A surface rich in aspartates is awkward to bind: each carboxylate that gives up its water needs a new polar partner, while the nonpolar patches in between need a close fit. This site, mostly loops with short stretches of helix, poses that problem. It belongs to the type II secretion system protein GspG C-terminal domain-containing protein of Brevifollis gellanilyticus, and the binder is a nanobody. Every structure and binding outcome described here is a computational prediction, not a measurement.

Target: MRDLQVALGHYRTEYNTWPDDPALATSDDVPAKVRGPLMDALLGNNPRSIMFFNPTNAEPGHSPGLVKEAGVSAMHDVWGSSYFLMLDMNGDGQVKNPERLPGAVPNPRAKPLGEFLPMLKAAFSAGPDRDPNTWADNITTWR

Starting nanobody: DVQLVESGGGLVQPGGSLRLSCAASESIASFSQMAWYRQGPGEQRELVAVITRGGSTLYADSVKGRFTISRDNAKNMVYLLMSNLRPEDTAVYYCNRSRRGPWGQGTQVTVSS

Modelled complex:
């Protein structure tokens, strides 16, 4: 997850924008899966052909990494789910806190956070239960 | 904050066409994307169409094949060409770079016989 964060940061530094993937349209308030044109852009399909990201292949149960599913590149956690991403698409320096989305089941052991996170990008894993909406086992970049 | 002004809405018969326009107060050339959203009576705002900085597009299933999003970076404009309009397309239409806002006033489209 850290290498993904670094790759996105470098992409933004290079292009002053996010990867060219229309599926990111709602990613400032609805989690986007780390797959498809977003991954292709990080892997070198961008105007300057820069490889911002060079992950190894995923080994389920052993290591997270790159997966190819019917020709679509995705970034999977160790439990076999795509990583999820929130991006600052409107330029206000924050993203919706996905722990506060409708249907979210909060982690009862975590300190409640606000409706917005003060960051340009936030990534998380659904953890062992593979349910991104149940926050007790989600692994996040903001906690 | 980016100011957004939508225009081109109106009353149209089923099967008719309209072209919506979106003027932005800042250069859209640097935005990752621009999109059209709509909100029908008593409904939540829903995504209709997206155009990326690179020109890739995505459409809601309900409008696919009938609506076309485009952008003119030199004029700082985004357009939505709507054809074969249906009563269920009746809504206030908004443009934005993200779902969170800020939002303009929108432009009303009413499809009625």
């Amino acid at each position: 997850m850290r290498d993904l964060q670094v790759a996105l940061g470098h992409y933004r530094t290079e292009y002053n924008t996010w990867p060219d993937d229309p599926a990111l349209a709602t990613s400032d308030d609805v989690p986007a899966k780390v797959r498809g044109p977003l991954m292709d852009a990080l892997l070198g399909n961008n105007p300057r052909s820069i490889m911002f990201f060079n992950p190894t292949n995923a080994e389920p149960g052993h290591s997270p990494g790159l997966v190819k599913e019917a020709g679509v590149s995705a970034m999977h956690d160790v439990w076999g789910s795509s990583y999820f991403l929130m991006l600052d698409m409107n330029g206000d320096g924050q993203v919706k806190n996905p722990e506060r989305l409708p249907g979210a089941v909060p982690n009862p052991r975590a300190k409640p956070l606000g409706e917005f996170l003060p960051m340009l990008k936030a990534a998380f894993s659904a953890g062992p239960d593979r349910d991104p909406n149940t926050w007790a086992d989600n692994i996040t970049t903001w906690r | 904050d980016v100011q957004l002004v939508e225009s081109g809405g109106g009353l149209v018969q089923p099967g008719g066409s309209l072209r919506l326009s979106c003027a932005a107060s800042e250069s859209i050339a640097s935005f990752s994307q621009m999109a059209w959203y709509r909100q029908g009576p008593g409904e939540q705002r829903e995504l209709v169409a997206v155009i990326t900085r690179g020109g890739s597009t995505l459409y809601a299933d309900s409008v696919k094949g009938r609506f076309t999003i485009s952008r003119d970076n030199a004029k700082n404009m985004v357009y939505l060409l709507m054809s074969n309009l249906r009563p269920e397309d009746t809504a206030v239409y908004y443009c934005n770079r993200s779902r969170r806002g800020p939002w303009g006033q929108g432009t009303q489209v009413t499809v009625s016989s």

Numbering runs sequentially along each chain and follows no antibody scheme. At the start, the nanobody's CDR1 meets target T17, W18, A25 and M89, CDR2 lies chiefly over D20 and P22, and CDR3 reaches the loops carrying D28, D29, N90 and D92. Each variant is built on the best design so far and compared with it.

## Variant 1: G101D

The CDR3 glycine hydrogen-bonds to target N90 through its backbone. With aspartate there, the nanobody is about as likely to bind, by the model, and the mutation is not kept. D101 bonds to N90 and rests against it, but a few contacts elsewhere disappear, perhaps cancelling any gain.

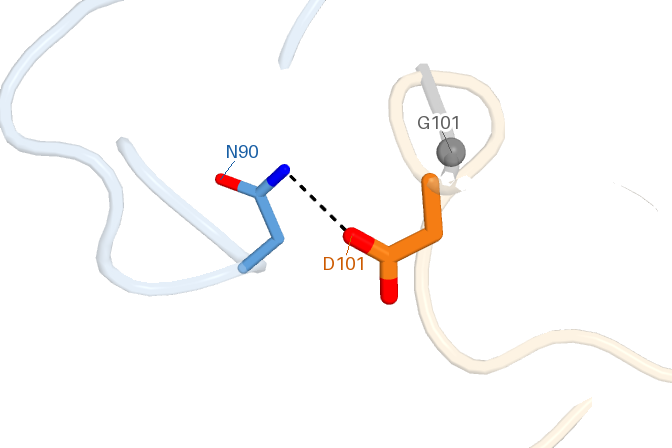
G101D beside target N90, with the old side chain gray, the new one orange and target residues blue, as in all close-ups. In every panel, a dashed line is a polar contact in that particular model; a bond that most other predictions lack is treated as absent in the text.

## Variant 2: R97K

In CDR3, R97 hydrogen-bonds to the backbone of target M89 and N90. The model rates the lysine variant less likely to bind, so arginine stays. K97 only grazes these residues, suggesting that positive charge is not enough and that the broad guanidinium group is needed to reach the backbone carbonyls.

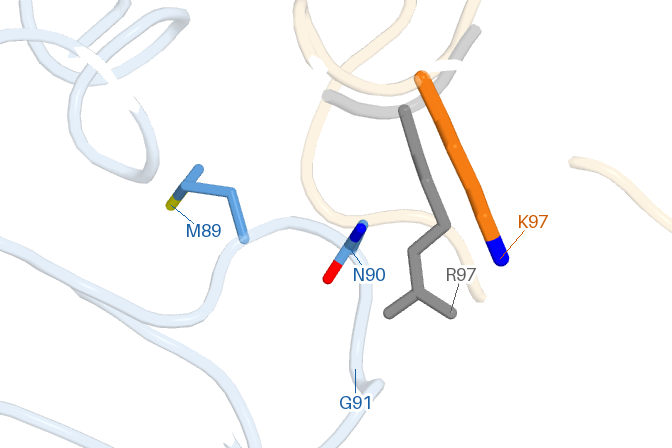
R97K with target M89, N90 and G91.

## Variant 3: G54Y/S56R

In CDR2, the backbone of G54 bonds to target D20, and S56 lies against target P22. The double mutant is more likely to bind, by the model, and becomes the best design so far. Y54 keeps the backbone bond and lays its ring against target D20 and P47. R56 still touches P22, and adds a salt bridge to D20 and a bond to its backbone. Both added surface and charge pairing could help, but the credit cannot be divided.

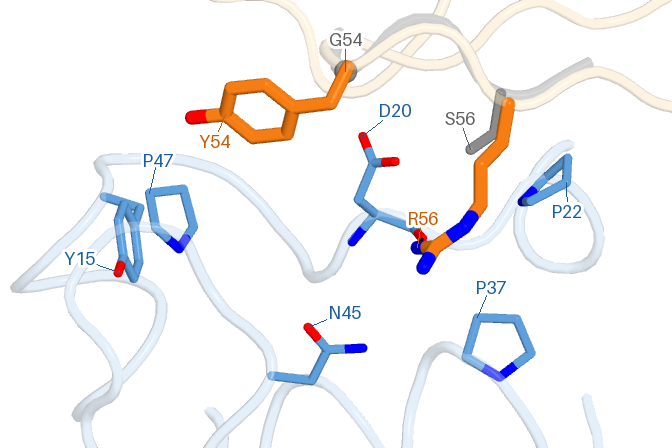
G54Y/S56R with target D20, P22, P47 and neighbours.

## Variant 4: T57A/R97I

T57 in CDR2 hardly reaches target P22, while R97 bonds to the backbone of target M89 and leans on N90. Predicted binding becomes less likely, and both mutations are dropped. A57 remains peripheral; I97 touches N90, but its side chain cannot hydrogen-bond. Given R97K, losing arginine is the likelier cause, though it is not isolated here.

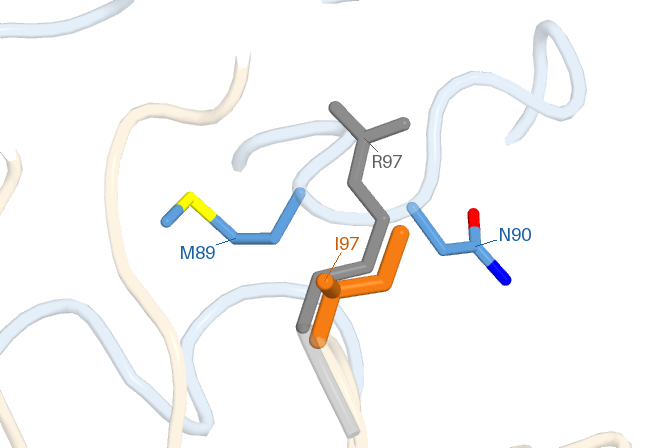
R97I with target M89 and N90.

## Variant 5: G101D

The glycine whose backbone bonds to target N90 is changed again, now alongside Y54 and R56. The modelled likelihood of binding is essentially unchanged, and glycine stays. D101 again engages N90 while R97 again loses its bond to target M89, so one contact may simply be traded for another.

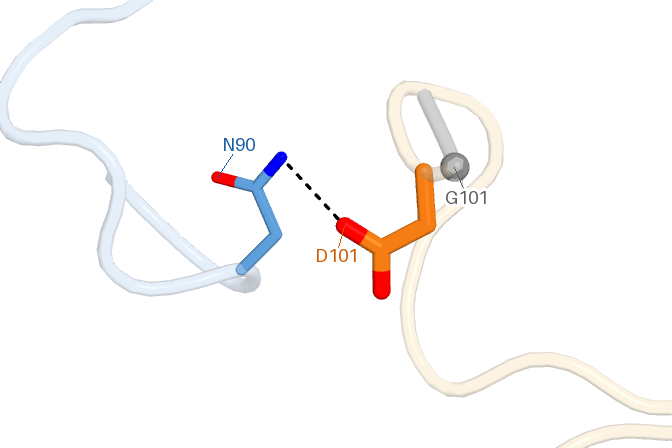
G101D next to target N90.

## Variant 6: R53K

R53 in CDR2 bonds to the backbone of target Y15, lies against T17, and uses its own backbone to bond to D20. Lysine makes the nanobody more likely to bind, by the model, and is carried forward. K53 retains only the backbone bond to D20, and the nanobody's S32 lets go of T17. Contacts are only lost, so they do not explain the gain.

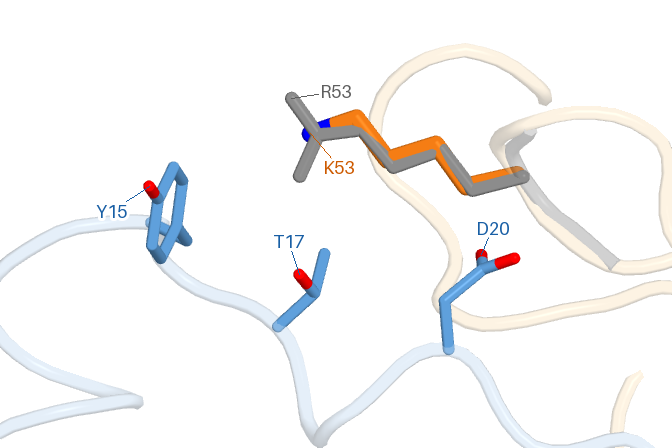
R53K with target Y15, T17 and D20.

## Variant 7: S98Q

S98 in CDR3 hydrogen-bonds to target D28 and nestles against M89 and N90. By the model, the glutamine variant is far less likely to bind, and it is discarded. Q98 touches only N90, and the neighbouring R99 loses its salt bridge to target D29. Although glutamine can donate hydrogen bonds, it is probably too long to make serine's.

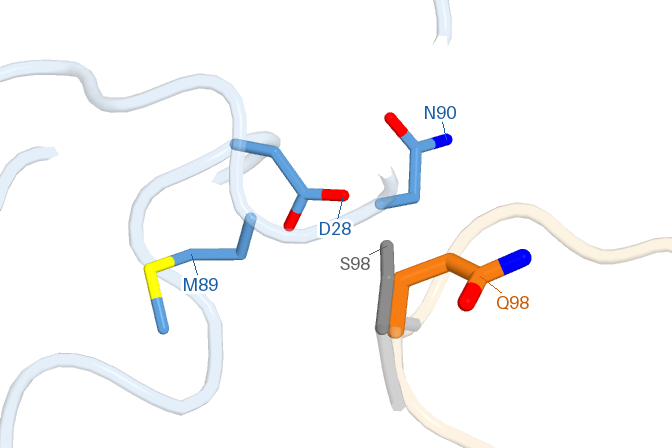
S98Q with target D28, M89 and N90.

## Variant 8: R100N

R100 in CDR3 forms salt bridges with target D28 and D92, bonds to N90 and the Q94 backbone, and contacts D29 and F116. Asparagine leaves the design less likely to bind in the model and is not retained. N100 reaches only D28, touching it and bonding to its backbone. A short, neutral amide apparently cannot span this acidic patch or balance its charge.

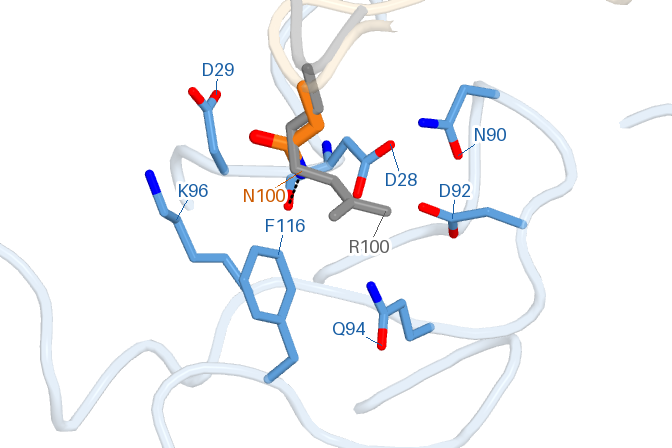
R100N among target D28, D29, N90, D92, Q94 and F116.

## Variant 9: S32L

S32 in CDR1 hydrogen-bonds to the backbone of target W18. The leucine variant is predicted to be far less likely to bind, so serine remains. L32 presses against target W18 and M89 without that bond, and the nanobody's K53 and Y54 lose their backbone bonds to target D20. The extra bulk may push CDR2 out of position.

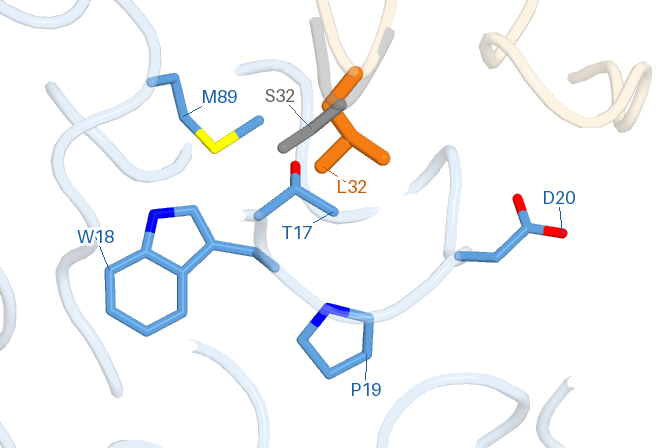
S32L with target W18, D20, M89 and neighbours.

## Variant 10: R100Y

Tyrosine now replaces the arginine that bridges target D28 and D92. This design is less likely to bind, by the model, and is set aside. Y100 contacts target D28, K96 and F116 and bonds to the D28 backbone, but the salt bridges are gone. Since neither a small nor a large neutral residue substitutes, charge probably matters here.

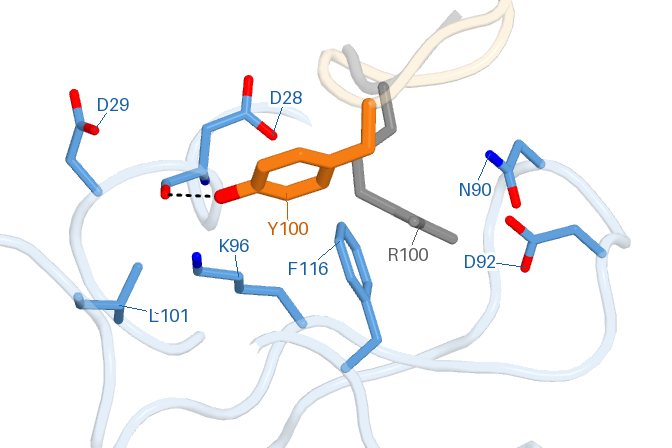
R100Y among target D28, D92, K96 and F116.

## Variant 11: S98F

Phenylalanine takes the place of the serine tucked against target D28, M89 and N90. The model finds binding far less likely, and S98 stays. Like glutamine, F98 touches only N90, and the nanobody's G101 also loses its bond to that residue. Polar and nonpolar replacements fare alike, which points to limited room and the value of the bond to D28.

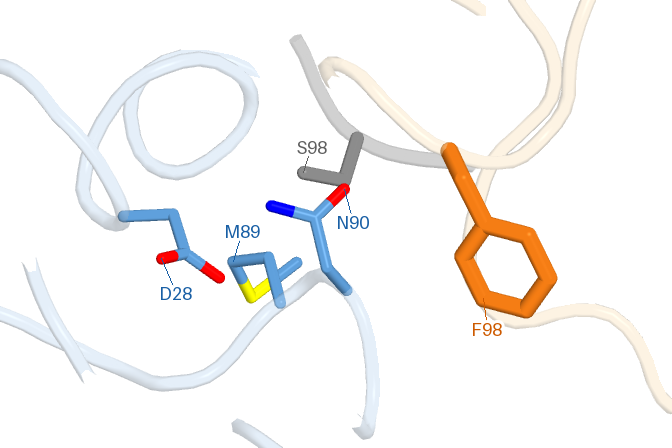
S98F with target D28, M89 and N90.

## Variant 12: Q33L

Q33 in CDR1 rests against target A25 and M89. With leucine, the nanobody is more likely to bind, by the model, making this the best design so far. L33 keeps these contacts and adds target L24, while the nanobody's R56 trades its bond to the D20 backbone for contact with target P37. Leucine, alanine and methionine form a greasy patch that plausibly suits a hydrocarbon better than an amide.

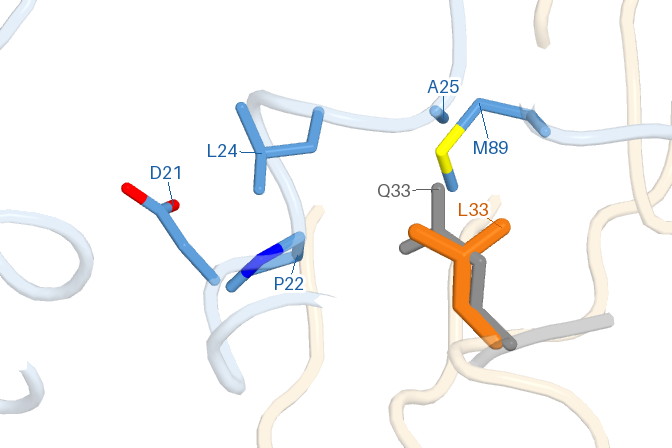
Q33L with target L24, A25 and M89.

## Variant 13: S32N/R56S

S32 bonds to the target W18 backbone, and R56 pairs with target D20 while touching P22 and P37. Together the mutations make binding less likely in the model, and neither is kept. N32 preserves the bond and adds contact with target T17, W18 and M89, whereas S56 touches only P22. The lost salt bridge, crowding at position 32, or both could be responsible.

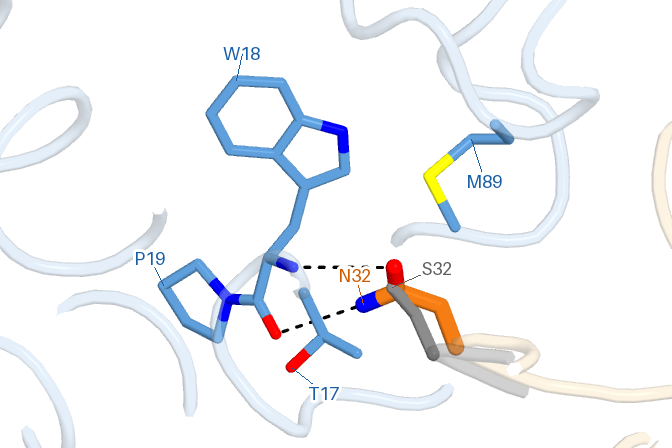
S32N with target T17, W18 and M89.

## Variant 14: L33F/Y54G

L33 sits on the patch formed by target L24, A25 and M89, and Y54 covers target D20 and P47. The resulting design is far less likely to bind, by the model, and is dropped. F33 spreads onto target D21 and P22, G54 keeps only its backbone bond, and the nanobody's K53 loses its bond to D20. Phenylalanine may overfill the space, but removing the tyrosine could matter as much.

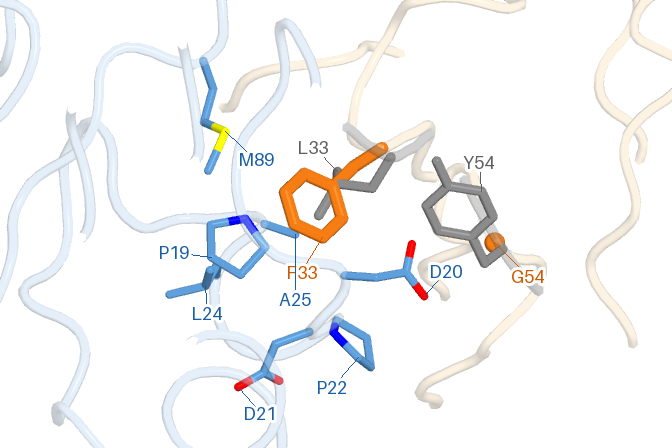
L33F/Y54G with target D20, D21, P22, L24, A25 and M89.

## Variant 15: T57I

T57 only brushes target P22. Isoleucine leaves the nanobody about as likely to bind, by the model, so threonine is retained. I57 is similarly remote, as expected for a side chain that contributes little to the interface.

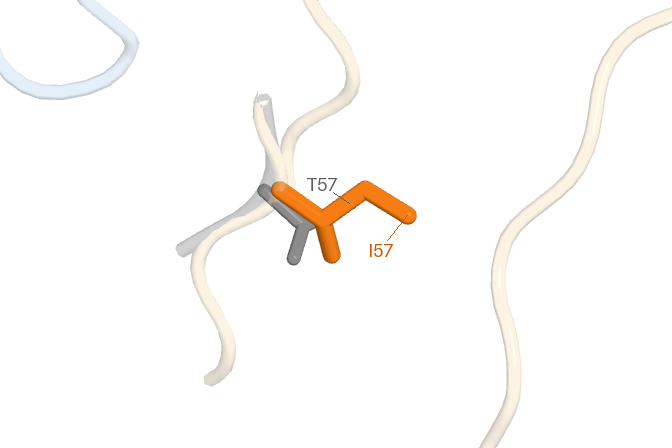
T57I, with no target residue near enough to be drawn.

## Variant 16: S32K/G101Y

S32 bonds to the backbone of target W18, and the G101 backbone bonds to target N90. The pair makes predicted binding far less likely and is not adopted. The model cannot place this nanobody reliably, so no new contacts can be read. Lysine may crowd position 32, as leucine seems to, but the tyrosine's share is unknown.

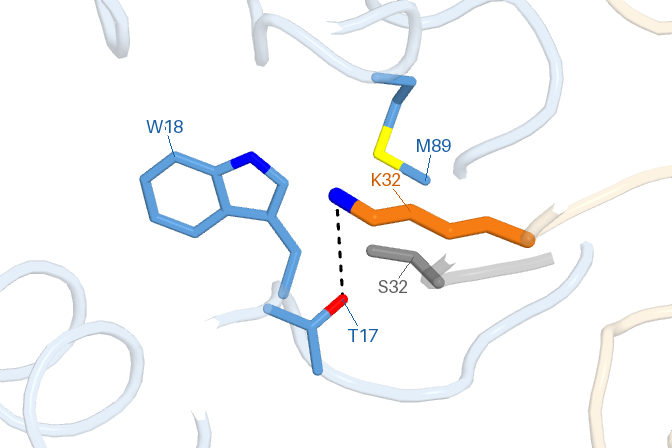
S32K with target T17, W18 and M89.

## What the target wants

The best design overall is variant 12, carrying Q33L/R53K/G54Y/S56R. By the model it is far more likely to bind than the starting nanobody, and its interface is confidently predicted.

Final nanobody: DVQLVESGGGLVQPGGSLRLSCAASESIASFSLMAWYRQGPGEQRELVAVITKYGRTLYADSVKGRFTISRDNAKNMVYLLMSNLRPEDTAVYYCNRSRRGPWGQGTQVTVSS

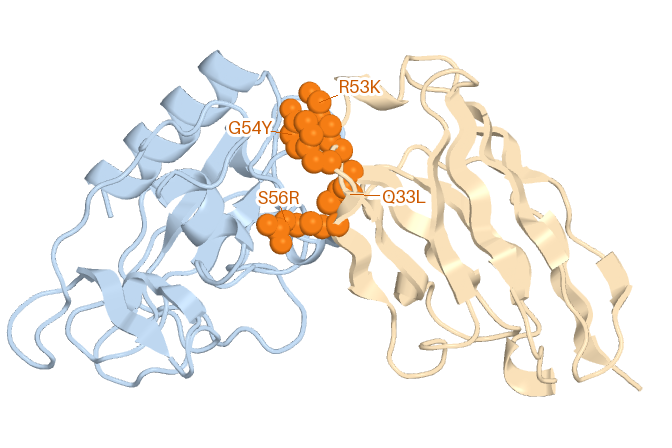
The final complex, with the target pale blue, the nanobody pale orange and side chains that differ from the start as orange spheres.

The predictions favor a CDR3 that answers the target's acidic loops: arginine at 100 for the aspartates, arginine at 97 for the backbone around N90, and a small serine at 98 for D28. R99 pairs with target D29 but is untested. In CDR1 they favor serine at 32, bonded to the target W18 backbone, and leucine at 33 on the nonpolar patch. In CDR2 they favor tyrosine at 54 and arginine at 56 around target D20, supported only as a pair, and lysine at 53 for reasons that remain unclear.

Isoleucine at 57 and aspartate at 101 make little predicted difference. The changes to avoid are bulk at 32 or 98, neutral residues at 100, replacing the arginine at 97 and, less certainly, an aromatic ring at 33.